The starting design was a 65-residue minibinder that laid two helices across the strands and loops of its target, a Peptidase S12 Pab87-related C-terminal domain-containing protein from Pseudoxanthomonas.

Target sequence: MRLPASLLLAATLCALPWHVAAQAAPDQGVLISQDTLDGYTGRYLTPDRLALRVWREGSVLKLQPDGGAPTTLIADSETTFHTSGGAARVEFAFDAADQVSHLLLVQGGATVKALRQQ

Starting design: QSEEERRARIQELQFSLVPIYLAITMAIRELEEETGLKEEAERAEEAVDRIYRALMAFLQELLNA

Predicted starting complex, target first:
């Protein structure tokens, strides 16, 4: 019997010094073109089918876990973001055709992969 | 604590439910694979989804308070 990778990721949740960075005063982040941000929009689905929605409002991306409140993503690089309150980080990843294929949501030392559905 | 800090903490709790939901669901699927108890695993996953939705709704009410 093989241990699922998600269980191993969950076991590492408690070790990281997460909350200090999350409490830093928010800034505007790295400037990213609207065309680039539009490439990240879509509906992303976790392996257990929980939805994460990403959309653009003006010059910023918004993130909403299904049932939760929308939050603003602040760019740390072209592909990495953190939520405005610092609760989570998001990294967008690409397929061989240079299209966004999934995102990685990092919260409290856990990493959740969500696949783009459109 | 300030209203801003309270809202940030509540949103942090909402985001914390995402990896928790995944971890519990993956554990249920591993147990299903090991035991073959498919119907029981489906009921357990449905219960987890109901709990997730209830917790999110509760946290949303706190944001609206």

The binder's first helix set F15 and V18 against hydrophobic target side chains, then ran past the target's P47 and D48. The second helix brought Y52, R53 and M56 to the target stretch from P65 to G68. All structures and changes in binding described here come from computation, not experiment.

The first variant, F15E, replaced a first-helix ring nestled among the target's L63, P65, T71, T83 and A88. With this swap, predicted binding came out far weaker than for the starting design, which remained the running best. The variant could not be placed reliably, probably because burying a charge in that greasy patch is costly.

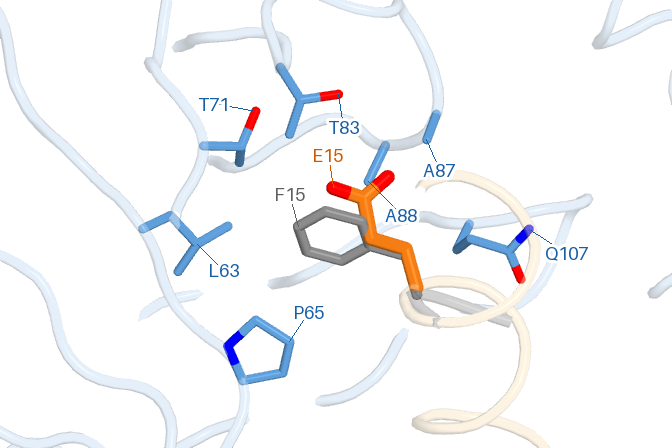
F15E overlaid on the earlier pose, with the old side chain gray, the new one orange, and target residues including L63, P65 and T83 blue. These views use one predicted model apiece and draw its polar contacts as dashes; the text counts only contacts that most of the models share.

L22Y and E34A came together on the first helix, where L22 touched the target's P47, D48 and V112, and E34 grazed its M1. The binder bearing both was predicted to stick better and became the running best. Y22 kept the same neighbors, A34 had no lasting contact, and the binder's P19 and R29 lost their packing against target V112 and D48, respectively. An aromatic ring may suit the target's proline, but neither swap was tested alone.

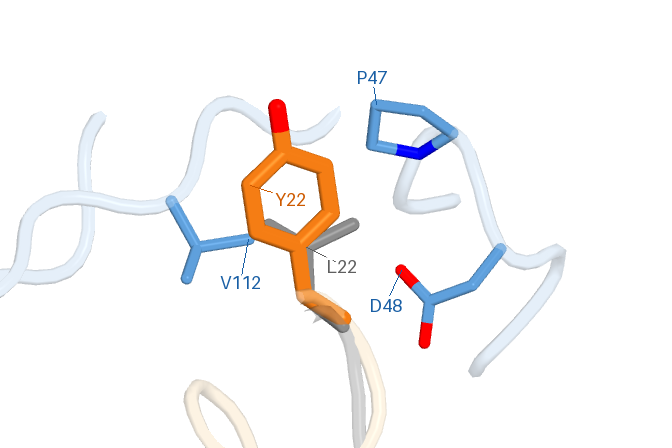
L22Y beside the target's P47, D48 and V112.

E5W changed an early first-helix residue with no stable target contact. Under this swap, computed affinity held steady, and it was not kept. Tryptophan found no lasting partner either, suggesting that this position contributes little to the interface.

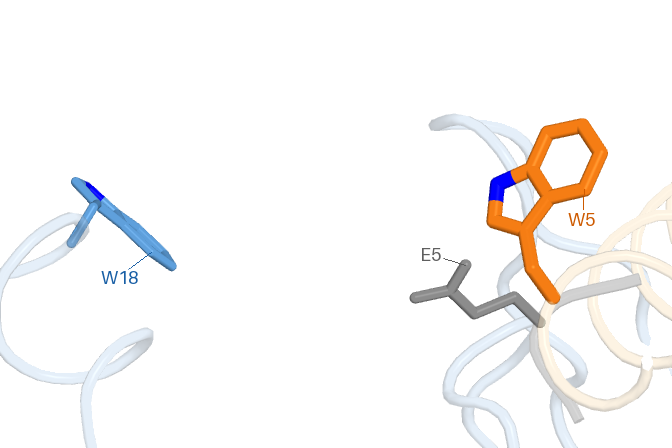
E5W shown with the target's W18.

V18W enlarged a first-helix valine that rested on the target's L50 and L105. With tryptophan there, modelled binding came out far weaker than for the running best. No dependable pose emerged, likely because the double ring was too large for the space valine filled.

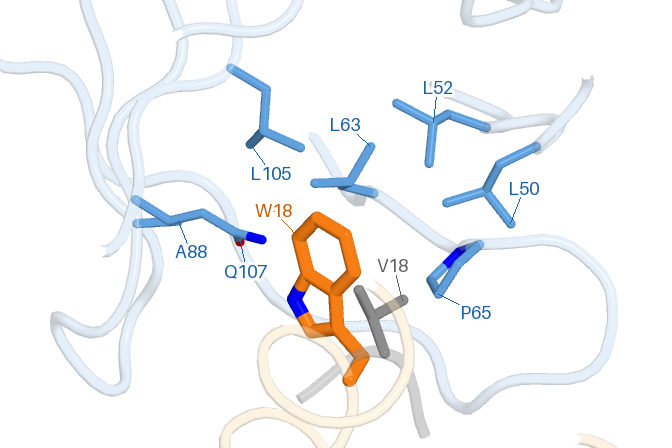
V18W among target residues including L50, P65 and L105.

E45Y and L63I altered the second helix, where E45 had no regular partner and the binder's L63 only brushed target A69. The binder bearing this pair was expected to stick far worse than the running best. Y45 leaned on target D48 and R49, and the binder's V18 and Y22 picked up contacts, but its Q14 lost target G68 and A69, and Y22 lost D48. The new tyrosine may have nudged the binder out of position, though the swaps' effects cannot be separated.

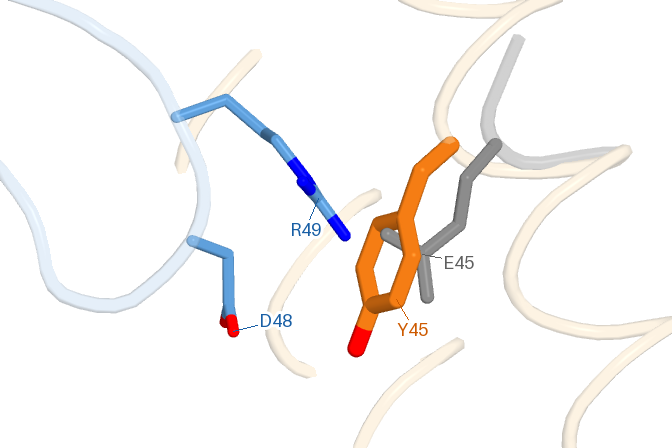
E45Y next to the target's D48 and R49.

Y22H exchanged the tyrosine lying against the target's P47, D48 and V112. Under this swap, predicted affinity stayed about level, so tyrosine remained. Histidine kept those neighbors and added a hydrogen bond to D48, which suggests that either ring serves here and that an extra bond need not pay.

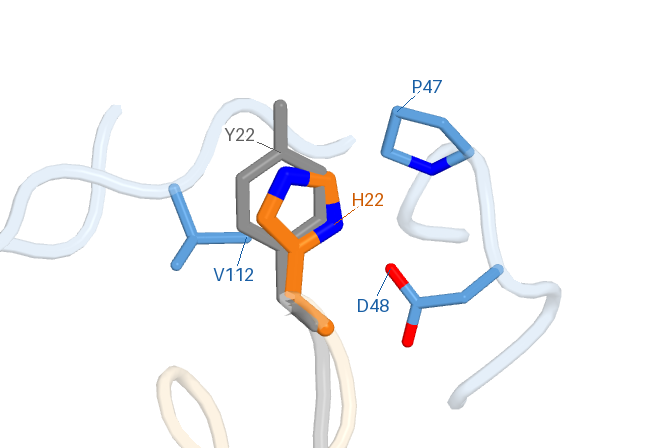
Y22H with the target's P47, D48 and V112.

R53H and M56H replaced two second-helix residues: R53 formed a salt bridge with target D66, and M56 lay over target P65, G67 and G68. With both histidines, computed binding came out far weaker than for the running best. The binder's placement became uncertain. Shorter and mostly neutral, histidine would probably replace arginine poorly, but either swap could have been responsible.

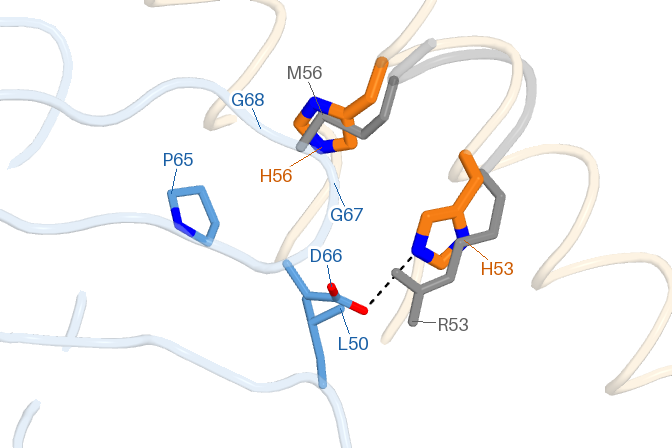
R53H and M56H near the target's L50 and P65 through G68.

M56G removed just the side chain covering the target's P65, G67 and G68. The binder bearing glycine was predicted to stick worse than the running best. Only a glancing contact with target G67 remained at that position. Lost packing is the likely cause, and glycine may also have loosened the helix.

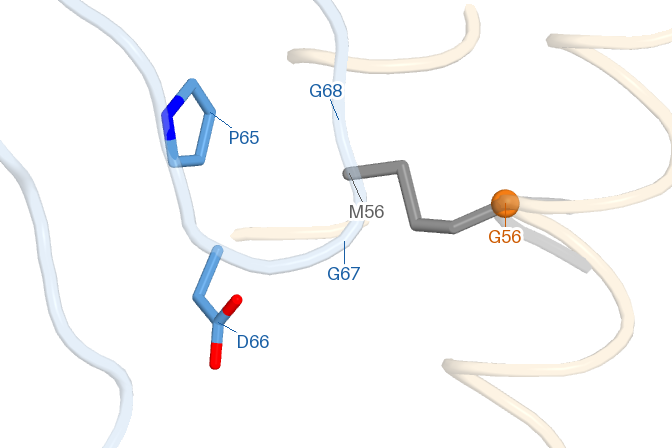
M56G facing the target's P65, D66, G67 and G68.

Q60N shortened a second-helix residue that, in the running best, hydrogen-bonded to the backbone of target A69. Under this swap, modelled affinity went up, and the variant became the running best. N60 bonded to the backbone of target G67 instead, while the binder's F15 gained target L105 and its Q14 lost G68. The shorter amide may fit this loop better, where glycines leave the backbone accessible.

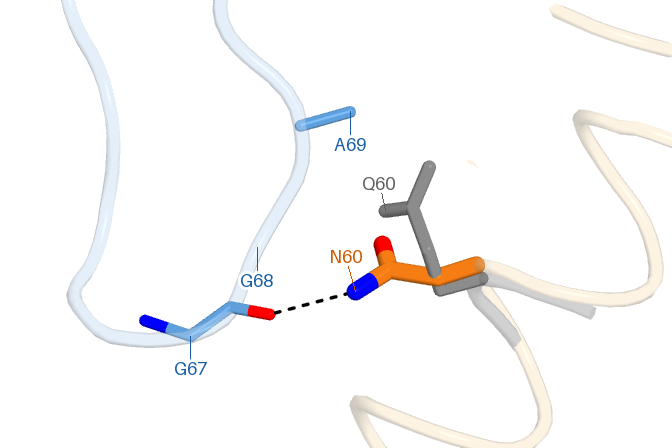
Q60N alongside the target's G67, G68 and A69.

V18W was then tried in the design carrying N60, where valine still sat against target L50 and L105. With this swap, predicted binding came out far weaker than for the running best. Again no trustworthy pose was found, consistent with too little room for tryptophan.

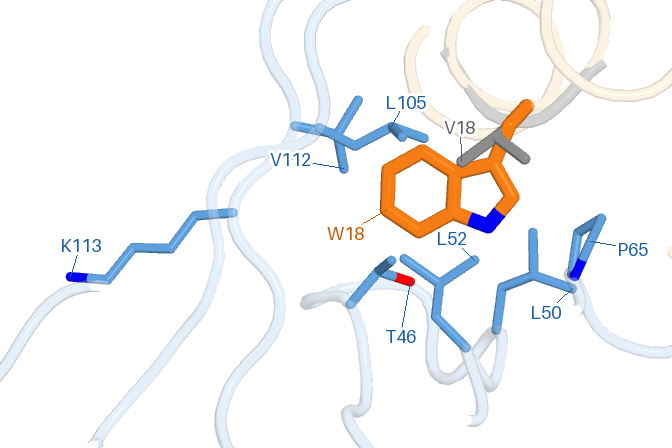
V18W overlaid on the earlier pose, with target residues including L50, L105 and V112.

Y52F took the hydroxyl off a second-helix tyrosine that touched target L50 and D66 and hydrogen-bonded to the D66 backbone. The binder bearing phenylalanine was expected to hold on far worse than the running best. The ring kept L50 but lost D66, while the binder's Y21 and M56 parted from target L50 and G68, respectively. The hydroxyl probably anchored the helix and helped seat its neighbors.

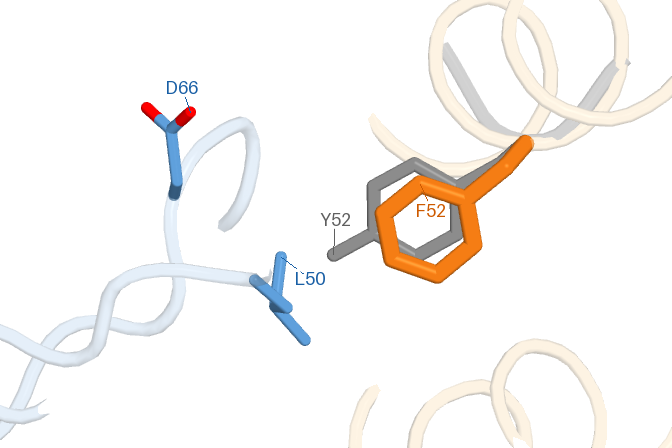
Y52F with the target's L50 and D66, the old binder overlaid on the new pose.

S16Y put a large ring where a first-helix serine skimmed target Q107. Under this swap, computed affinity fell below that of the running best. Tyrosine also only skimmed Q107, so the contacts do not explain the drop.

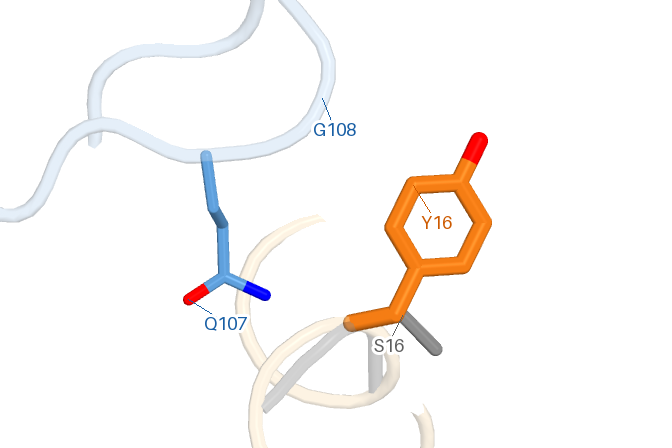
S16Y near the target's Q107 and G108, the old binder overlaid on the new pose.

N60S trimmed the asparagine bonded to the backbone of target G67. With serine, modelled binding came out weaker than for the running best. Serine bonded to the backbone of target A69, as glutamine had, hinting that asparagine's advantage lay in reaching G67.

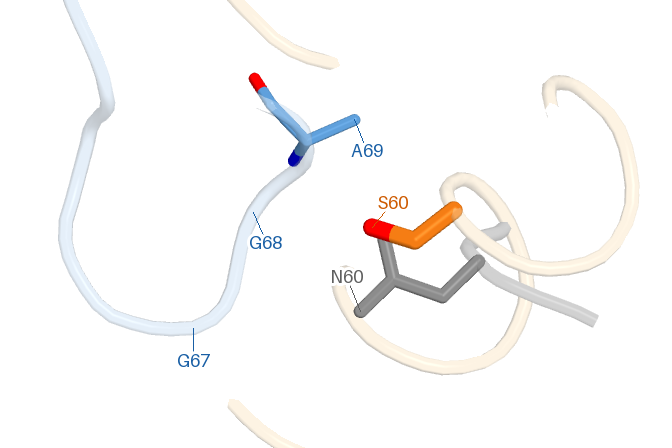
N60S beside the target's G67, G68 and A69.

M56Y replaced the methionine draped over target P65, G67 and G68. The binder bearing this tyrosine was predicted to stick far worse than the running best. Y56 touched the same residues, and the binder's V18 and P19 gained contacts, but its Y52 lost the hydrogen bond to target D66. The rigid ring may have disturbed an anchor that flexible methionine accommodated.

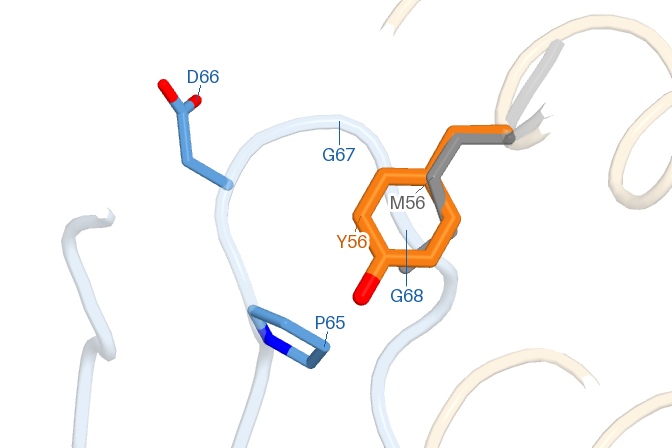
M56Y against the target's P65 through G68.

F15I and P19Y were paired on the first helix. F15 contacted target L63, P65, T71, T83, A87, A88 and L105, while P19 met target A110. Under these swaps, expected affinity was about unchanged, and neither was kept. I15 retained only T83 and L105, Y19 added target V112, the binder's S16 hydrogen-bonded to target Q107, and its V18 reached target L52. These gains may have offset the lost ring, though neither swap was isolated.

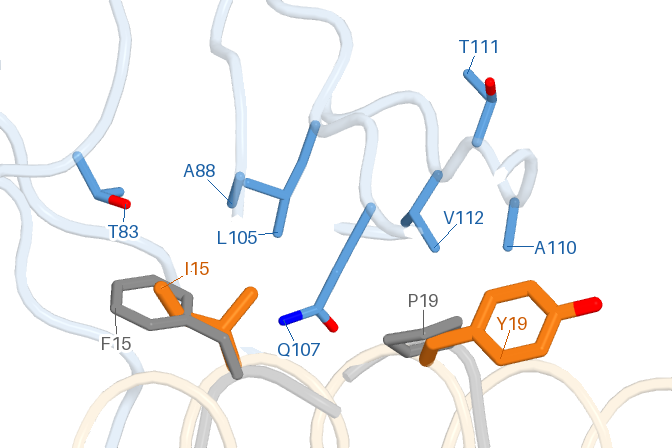
F15I and P19Y with target residues including T83, L105, A110 and V112.

Y21R replaced a first-helix tyrosine resting on the target's D48 and L50. With arginine, predicted binding came out far stronger than for the running best, and the swap was kept. R21 preserved both contacts while adding a salt bridge to D48 and a hydrogen bond to its backbone. Arginine likely suits this spot because its long stem can lie on leucine while its positive tip pairs with aspartate.

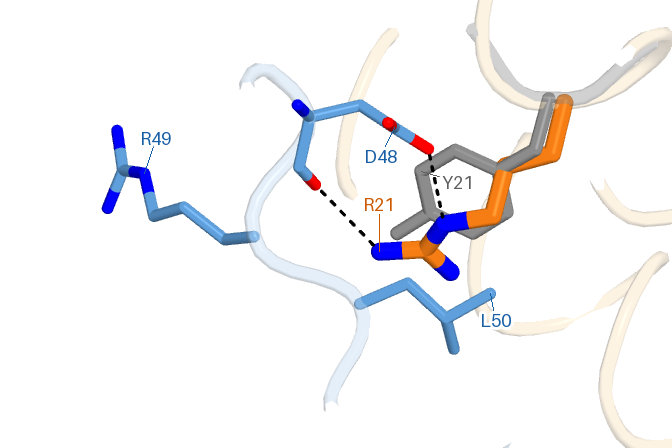
Y21R with the target's D48, R49 and L50.

That variant was the best overall. It carried L22Y, E34A, Q60N and Y21R, had a confidently modelled interface, and was predicted to bind far better than the starting design.

Final design: QSEEERRARIQELQFSLVPIRYAITMAIRELEEATGLKEEAERAEEAVDRIYRALMAFLNELLNA

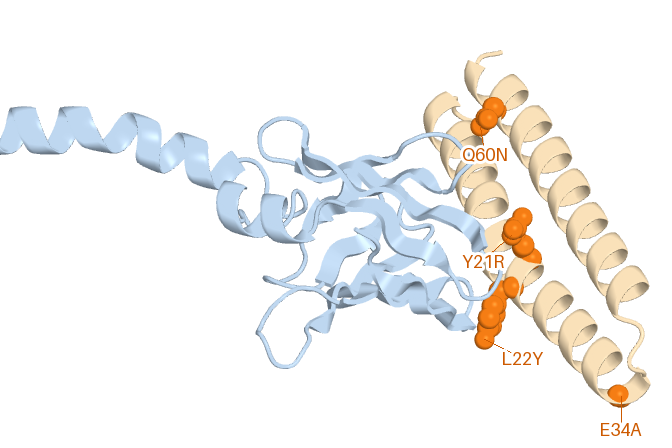
The whole final complex, with the target pale blue, the binder pale orange, and side chains that differ from the start as orange spheres.

For this target, the predictions favor a hydrophobic center flanked by well-placed polar groups. On the binder's first helix, that means a nonpolar residue such as phenylalanine at 15, a compact valine at 18, and arginine at 21 to pair with target D48. Tyrosine and histidine did about equally well at 22. On the second helix, they favor tyrosine at 52 and asparagine at 60 to bond with the backbone of the target's D66 to A69 loop, with flexible methionine at 56. Arginine at 53, opposite target D66, also looks worth keeping, although it was never changed alone.

The predictions argue against a negative charge at binder position 15, great bulk at 18, tyrosine at 16, removing the hydroxyl at 52, glycine or a ring at 56, and combining E45Y with L63I.